The target was the Transglycosylase SLT domain protein from Bacteriovoracales.

Target sequence: MLQTIILFLFLFMNTSYANENYEDNQDDLLGITDKLFSSGGTRGRCNNFIDKEGNYGEWGEFVVERLQEEGIDSLFYQNDLLAMTSVCKRWPEFNQNEKEHYWVWIIASMAWDESKCGEHRWMDHNGLVGLLQMEKDVADRKWRGENCRLEDLLDHRNNIRCSFDILAELLKGKDGLYKSNGLLYQNPNSYWEKFRRVGGGTIGARMRTYTPCDTIESNN

Starting binder sequence: MTNKEKIEKIKKELEELDKEYMELVKEFVKNGGILTPEEKEEVIFFDKEFDKLEKELFKLEEEE

Here is the predicted structure of the unmutated complex.
Amino acid sequence: MLQTIILFLFLFMNTSYANENYEDNQDDLLGITDKLFSSGGTRGRCNNFIDKEGNYGEWGEFVVERLQEEGIDSLFYQNDLLAMTSVCKRWPEFNQNEKEHYWVWIIASMAWDESKCGEHRWMDHNGLVGLLQMEKDVADRKWRGENCRLEDLLDHRNNIRCSFDILAELLKGKDGLYKSNGLLYQNPNSYWEKFRRVGGGTIGARMRTYTPCDTIESNN
Amino acid sequence: MTNKEKIEKIKKELEELDKEYMELVKEFVKNGGILTPEEKEEVIFFDKEFDKLEKELFKLEEEE
């Protein structure tokens, strides 16, 4: 009874609160691509992932480099990867370059939601650090990722590598370190709070606005 | 001044603000990520300044 009432009130209050913050989310939906591709980005740097012409910047090239590393490529390129097929019907049809481009788009979208692409961003609440807002003590939690130490997290390369180790464990689903549903978005076991949300969160909208996921046959 | 020139000016201001912010954050790392109440207020100040410039930049880029 109390748990059900609290959950109901939380969902109801989150809906009302989400409607007020959904003004910001509605702005994100209407300008998602433009916000990611603005030539300075807020705090200057989303074009470092991918510019408005779809070309990689320095950070996008590093994401591709990370994706191609041995031990990573076997997971993130799988045609039946639930995290991707759940949001993009065309995922199994993508070649490697197209899959990499979508991953860069997704990582850029995460960085926007977490730090507004601020490589040096520090959020005092829970000591969240850098581009993907890693916890300052994440290296002390039996994660197996490299470059998760506090002194490393202010550099985009180390922050991204650390986040990929966490992503890999989440994407393994039930076979990973954590009991996960294997989804990227709306995964209650996600490290990133913004991916745990139920309903129309901004990251899900960004993932769905990736144009190559549309097909004429799917839209018929 | 053209919108393009205004955009470049704000980007430069954001870069300078980030340089100042990075010096503050370097001290946080030296101290193991533990912030004093005064340092927490400094983070809030920088976040507000970033948001202000970001809002101006985003508005100009939408007009572009």
């Amino acid at each position: 009874m109390l748990q059900t009432i609290i959950l109901f009130l939380f969902l109801f209050m989150n809906t009302s609160y989400a409607n007020e913050n959904y003004e910001d989310n509605q702005d994100d939906l209407l300008g998602i691509t433009d916000k990611l591709f603005s030539s300075g980005g807020t705090r200057g740097r989303c074009n470092n992932f991918i510019d408005k012409e779809g070309n990689y910047g320095e950070w996008g090239e590093f994401v591709v480099e990370r994706l191609q590393e041995e031990g990573i490529d076997s997971l993130f390129y799988q045609n039946d990867l639930l995290a991707m097929t759940s949001v993009c019907k065309r995922w199994p049809e993508f070649n490697q370059n197209e899959k990499e481009h979508y991953w860069v788009w997704i990582i850029a979208s995460m960085a926007w939601d977490e730090s507004k692409c601020g490589e040096h961003r520090w959020m005092d609440h829970n000591g969240l650090v850098g581009l993907l807002q890693m916890e300052k003590d994440v290296a002390d939690r039996k994660w197996r990722g490299e470059n998760c130490r506090l002194e490393d997290l202010l550099d985009h390369r180390n922050n991204i590598r650390c986040s990929f180790d966490i992503l890999a464990e989440l994407l393994k689903g039930k076979d990973g370190l954590y009991k996960s549903n294997g989804l990227l978005y709306q995964n209650p076991n996600s490290y990133w709070e913004k991916f745990r949300r139920v309903g129309g969160g901004t990251i899900g909208a960004r993932m769905r606005t990736y144009t190559p996921c549309d097909t004429i046959e799917s839209n018929n | 001044m053209t919108n393009k020139e205004k955009i470049e000016k704000i980007k430069k201001e954001l870069e300078e603000l980030d340089k100042e912010y990075m010096e503050l954050v370097k001290e946080f790392v030296k101290n193991g990520g533990i912030l004093t109440p005064e340092e927490k207020e400094e983070v809030i100040f920088f976040d507000k300044e970033f948001d202000k410039l970001e809002k101006e930049l985003f508005k100009l880029e939408e007009e572009e």

All structures and binding outcomes described here were computed, not measured.

The first variant combined D18Q and F50Q, with the starting binder as template. D18, in helix 1, formed a salt bridge with target R45 and a hydrogen bond with target H120, while F50, in helix 2, had no lasting contact. The variant's predicted hold on the target was far weaker, and it could not be placed reliably. Loss of the charge facing R45 may have contributed, but so may loss of the aromatic ring.

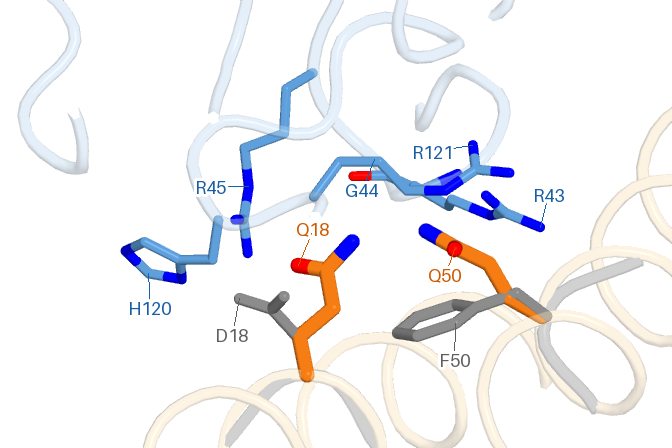
D18Q and F50Q laid onto the template's pose near target R43, R45, H120 and R121, with old side chains gray, new ones orange and target residues blue. The close-ups each come from a single predicted structure, whose polar contacts are dashed; the description keeps to bonds found in a majority of the models.

D47E lengthened a helix 2 residue that paired with target R121. The outcome was no real change in predicted binding. E47 kept that salt bridge and reached target R43, but the binder shifted and its E54 left target T42. Either acid appeared to suit this arginine-rich patch.

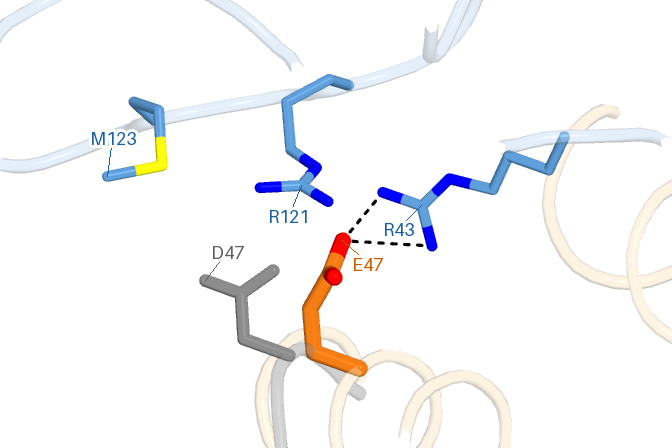
D47E with target R43, R121 and M123.

L24V shortened a helix 1 side chain that did not engage the target. With L24V in place, predicted binding was stronger, and this variant became the template. V24 made no contact either, so the effect was presumably indirect. The binder repositioned, bringing F58 against target R43 while M22 lost target L154 and E54 lost target T42.

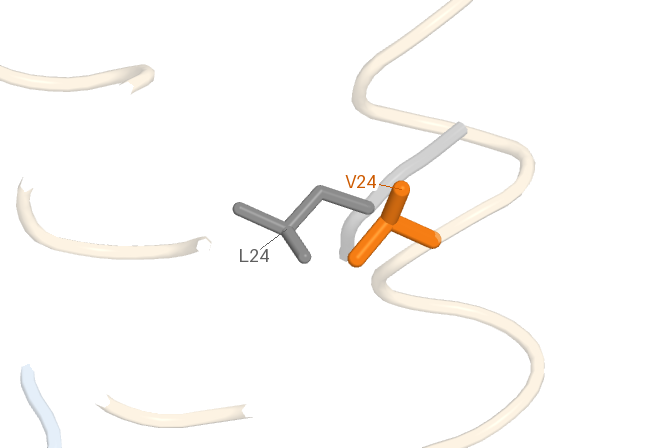
L24V, with no target residue near enough to be drawn.

V25I, G33H, F58M and E64A were introduced together. V25 lay against target W122 and L154, the backbone of loop residue G33 hydrogen-bonded to target K136, F58 rested on target R43 and W112, and the terminal E64 grazed target K52. The calculations pointed to a large loss of affinity, with no dependable binding geometry. Several contact sites had changed at once, so no single cause could be assigned.

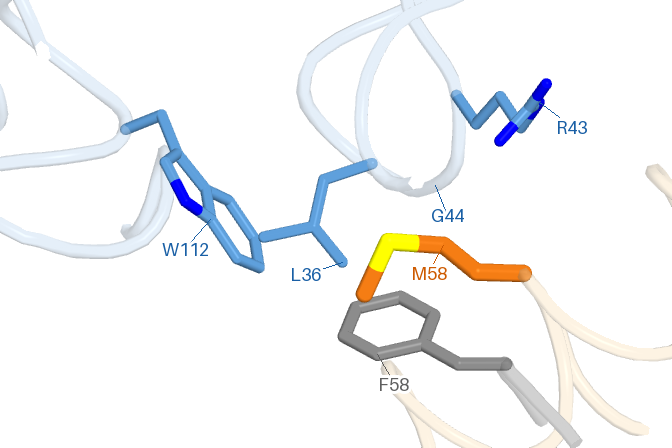
F58M with target L36, R43, G44 and W112.

The next variant paired I34N, at a loop position that only brushed target K136, with E62D, at a helix 2 position with no stable contact. These left the binder with a higher predicted affinity, and both entered the template. N34 hydrogen-bonded to K136, and D62 formed salt bridges with target K35 and R43. R43 also engaged binder E61 and the backbone of F58. Both new side chains complemented basic target residues, although their contributions were not separated.

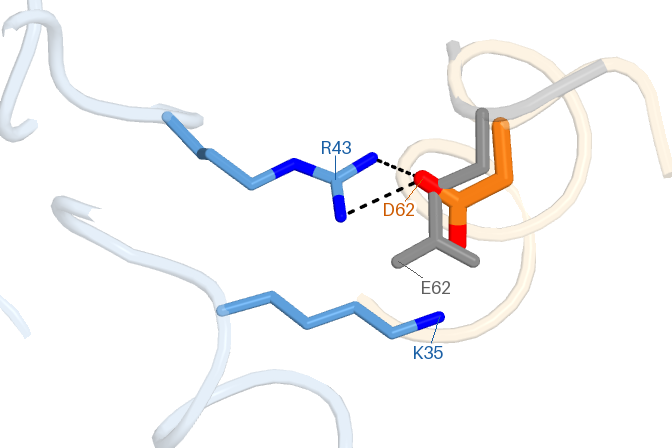
E62D with target K35 and R43, the previous binder laid onto the new pose.

L35N replaced a loop leucine that sat against target W122 and D124. In the L35N variant, the modelled hold on the target was weaker. Asparagine only skimmed those residues, suggesting that in this template the smaller, polar side chain covered the tryptophan less well.

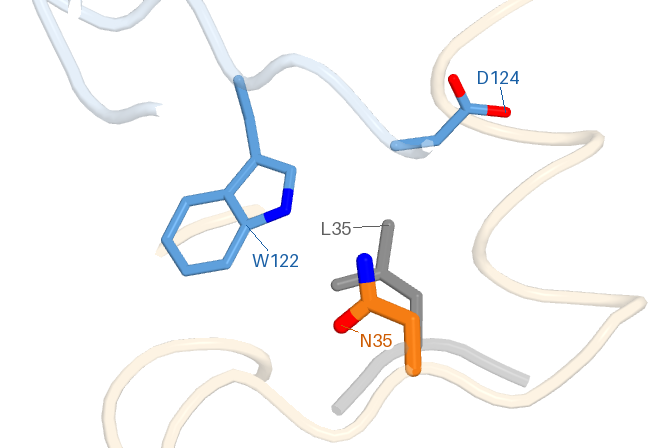
L35N with target W122 and D124.

K48M removed a charge from a helix 2 position with no persistent target contact. The computed outcome was essentially unchanged binding. M48 also stayed unengaged, and a new salt bridge between binder E61 and target K52 brought no evident benefit.

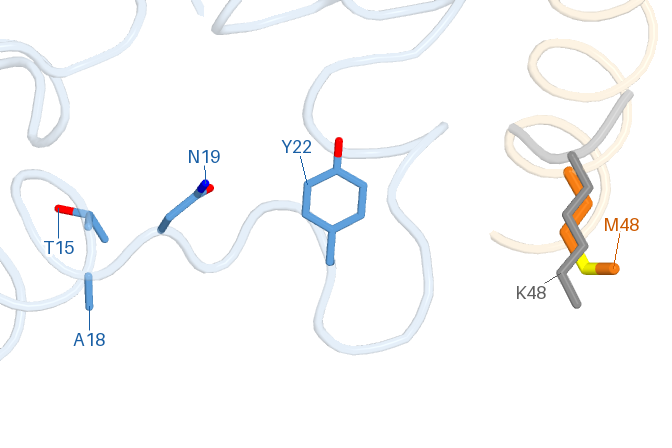
K48M with target T15, A18, N19 and Y22.

V29L, G33L, E41W and K55L were tested as a set. V29, in helix 1, nestled against target L150, E151 and L154, and the G33 backbone bonded to target K136; E41 and K55 in helix 2 were free of the target. With these in place, predicted binding was much weaker, and no credible complex emerged. Crowding at position 29 or loss of glycine's flexibility could have been responsible, but neither was tested alone.

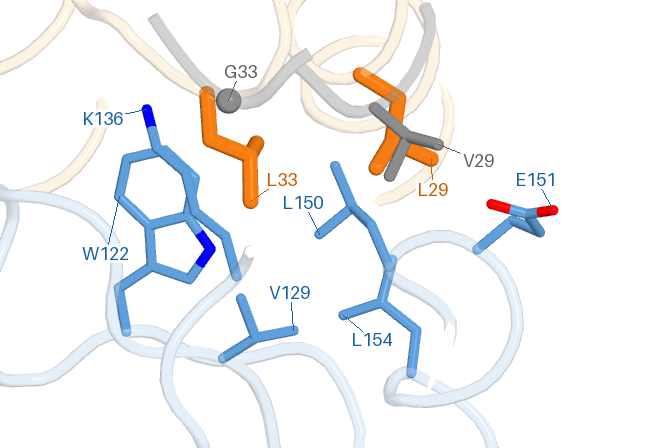
G33L and V29L with target W122, K136, L150, E151 and L154.

L35I exchanged the leucine lying on target W122 and D124 for its isomer. The prediction indicated no real difference in affinity. I35 kept both contacts, consistent with a similarly sized aliphatic side chain serving the same purpose.

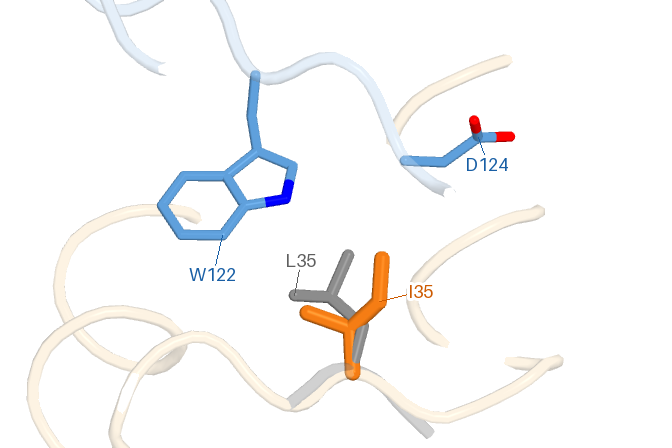
L35I with target W122 and D124.

N34P and L35F in the loop were combined with F45V and K48L in helix 2. N34 had hydrogen-bonded to target K136 and L35 had contacted target W122 and D124, whereas the other two did not engage the target. The set left a far weaker binder in the model. P34 made no lasting contact, F35 retained only W122, and the binder G33 backbone lost K136. The binder moved, losing contacts with target E151 and W112 while gaining others, including one with target L36. Proline may have distorted the loop, though its effect was not isolated.

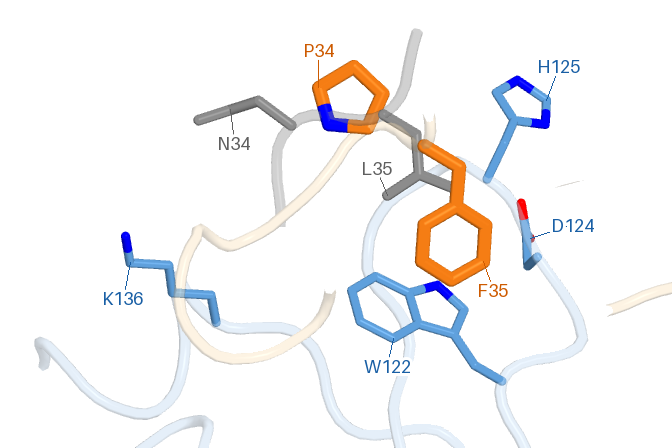
L35F and N34P with target W122, D124, H125 and K136.

E42S altered a helix 2 residue that made no regular contact. In this variant, the predicted hold on the target was about the same. The binder moved, but S42 remained unengaged, suggesting that the charge mattered little here.

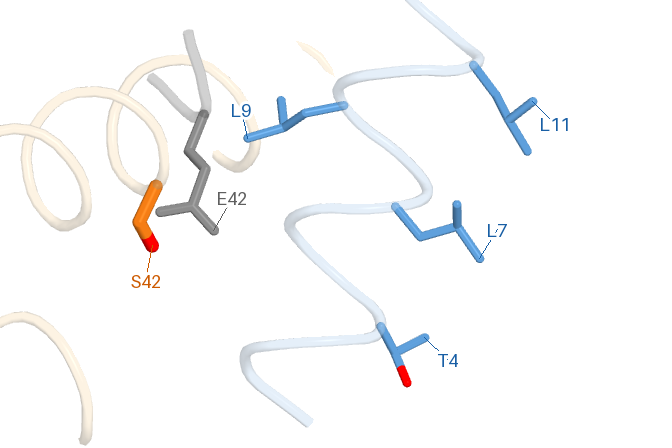
E42S with target T4, L7, L9 and L11.

V25A trimmed the helix 1 side chain facing target W122 and L154. The outcome was no appreciable change in computed binding. Alanine still reached both, although binder Y21 lost its contact with target H120. The helix probably lay close enough for a small nonpolar residue to suffice.

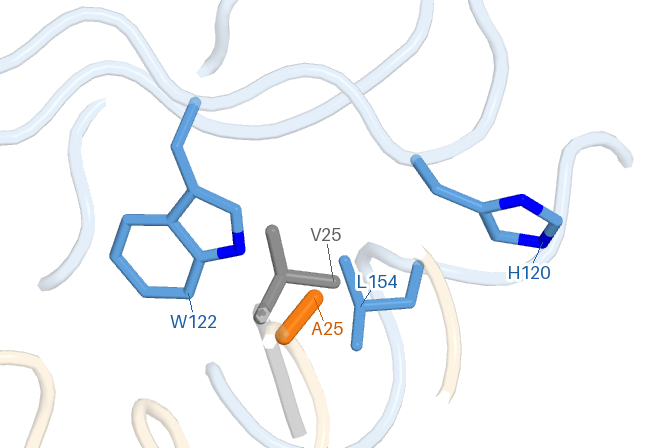
V25A with target H120, W122 and L154.

E41D shortened a helix 2 acid that had no sustained contact with the target. With E41D in place, predicted binding was comparable to the template's. D41 preserved the charge and likewise found no partner.

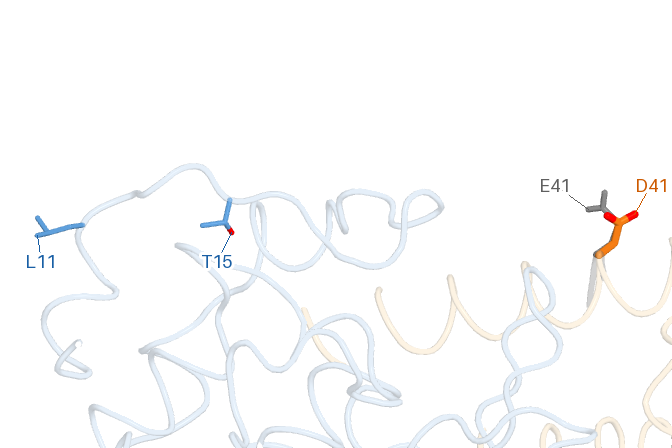
E41D with target L11 and T15.

L14I, Y21L and M22K in helix 1 were combined with L35N in the loop. L14 had no stable contact, Y21 lay against target H120 and R121 and hydrogen-bonded to the target W122 backbone, M22 touched H120, and L35 contacted W122 and target D124. The calculations suggested a gain in affinity, and all four were carried forward. In a shifted pose, I14 met target R45, L21 and K22 rested on H120, and N35 lay against D124. Because L35N alone had been unfavorable, the helix 1 changes may have outweighed it or given asparagine a more suitable setting.

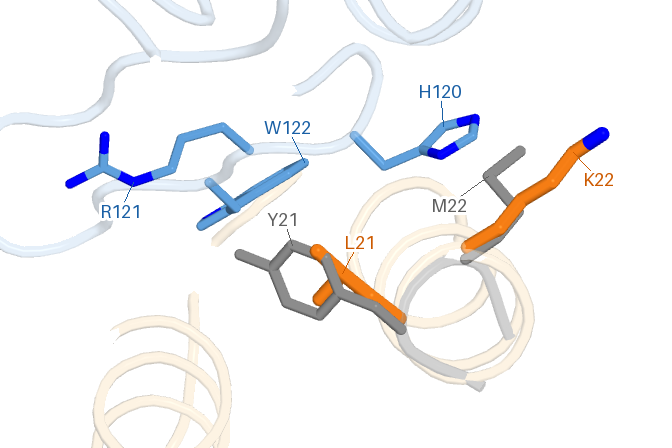
Y21L and M22K with target H120, R121 and W122.

E54L and F58S both lay in helix 2. E54 now formed a salt bridge with target R45, while F58 lay against target R43, G44 and W112 and bonded to R43 through its backbone. The pair left the binder about equally good in the prediction. L54 leaned on target K116, S58 hydrogen-bonded to R43, and binder N35 gained a hydrogen bond to target D124, while binder E61 lost R43. The new interactions may have offset those removed.

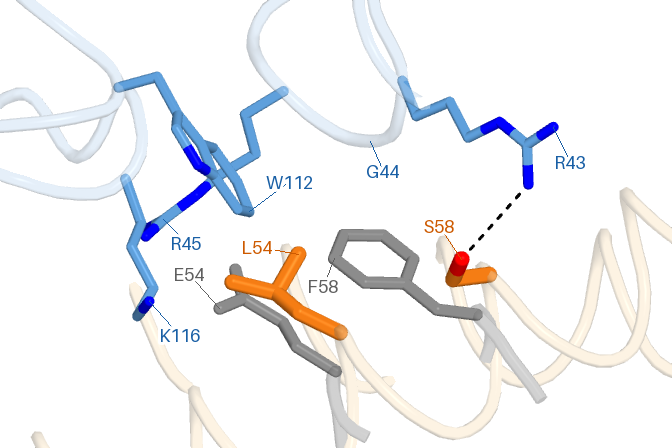
F58S and E54L with target R43, G44, R45, W112 and K116.

E54D shortened the acid paired with target R45. In the E54D variant, the predicted hold on the target was stronger, and it became the template. D54 gave up the salt bridge and made only glancing contact with target R45, W112 and K116. The contacts did not explain the gain.

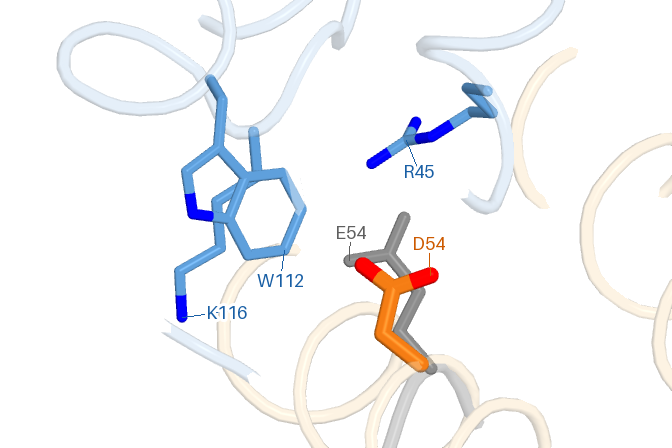
E54D with target R45, W112 and K116, the previous binder laid onto the new pose.

D62N neutralized the helix 2 aspartate that bridged target K35 and R43. The outcome was a large loss of predicted binding. N62 still touched K35 and hydrogen-bonded to R43, but its salt bridges were gone. As the binder shifted, E61 and the F58 backbone lost R43, and F58 exchanged target W112 for target I32 and K35. A new salt bridge from binder D54 to target R45 did not compensate. Since asparagine and aspartate are similar in size, the charge probably anchored this end of the helix.

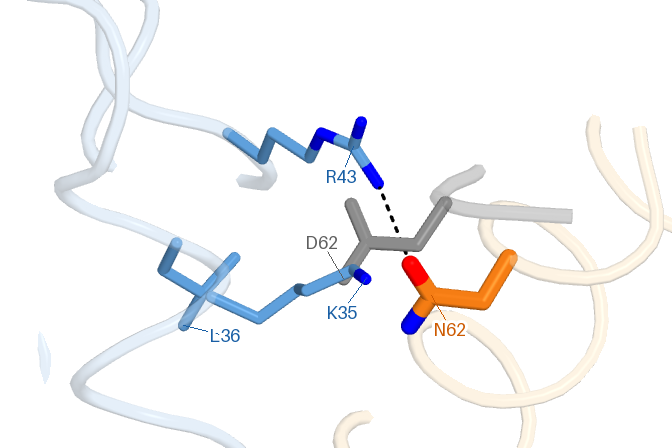
D62N with target K35, L36 and R43.

L21Q and K22N in helix 1 were combined with K40Y and D51W in helix 2. L21 and K22 lay against target H120, while K40 and D51 formed salt bridges with target D124 and K116, respectively. With these in place, predicted binding was far weaker than for the template, and the binder's position was uncertain. Replacing paired charges with bulky rings was a plausible cause, as was poorer nonpolar cover of H120.

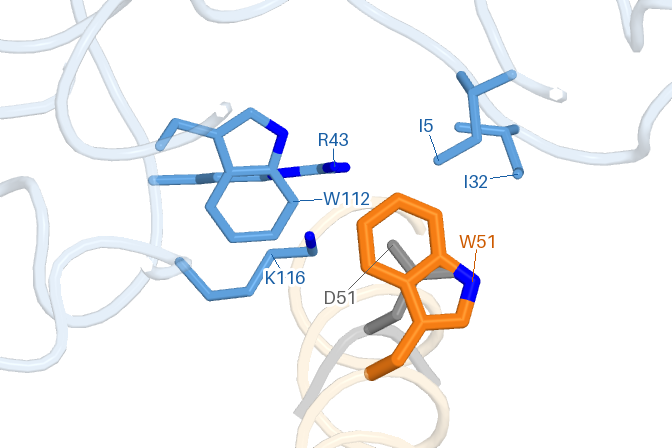
D51W with target I32, R43, W112 and K116.

The best design overall was the E54D variant, which carried L14I, Y21L, M22K, L24V, I34N, L35N, E54D and E62D. Its interface was modelled with confidence, and its predicted binding was far stronger than that of the starting binder.

Final binder sequence: MTNKEKIEKIKKEIEELDKELKEVVKEFVKNGGNNTPEEKEEVIFFDKEFDKLDKELFKLEDEE

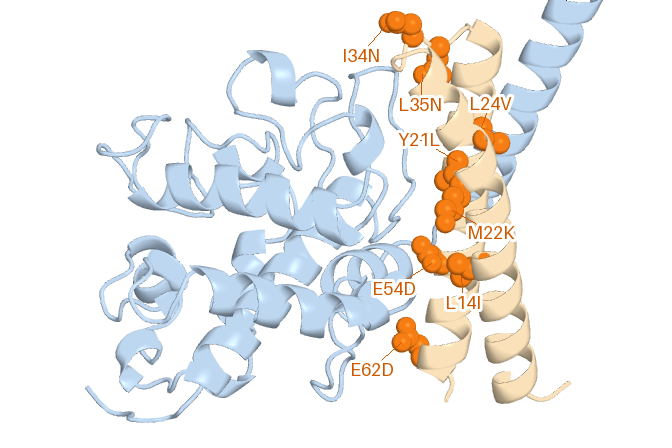
The final complex, with the target pale blue, the binder pale orange and side chains that differ from the start shown as orange spheres.

Overall, the predictions favored acidic residues along helix 2 facing the target's basic side chains. The clearest case was binder D62, paired with target K35 and R43. It was accompanied by E61 at target R43, D51 at target K116, and either aspartate or glutamate at position 47 facing target R121. Position 54 did best as aspartate and did not need a salt bridge.

The predictions also favored nonpolar cover of target W122 and the neighboring L150 and L154, supplied among them by binder V25, F28, V29 and V43, with alanine tolerated at 25. Binder D18, L21 and K22 met target H120, and I14 and F50 lay against target R45. F58 rested on target R43 and W112, though serine was tolerated there alongside E54L. Around the loop, the G33 backbone bonded to target K136, and K40 paired with target D124. Position 35 accepted leucine or isoleucine, while asparagine, which finally hydrogen-bonded to W122, was favored only together with the helix 1 changes.

The chief change to avoid, according to the predictions, was neutralizing D62. Replacing G33, placing proline at 34, or removing the charges at 18, 40 or 51 also accompanied large predicted losses, but only in combination with other substitutions. Single substitutions at the noncontacting positions 41, 42 and 48 made little difference.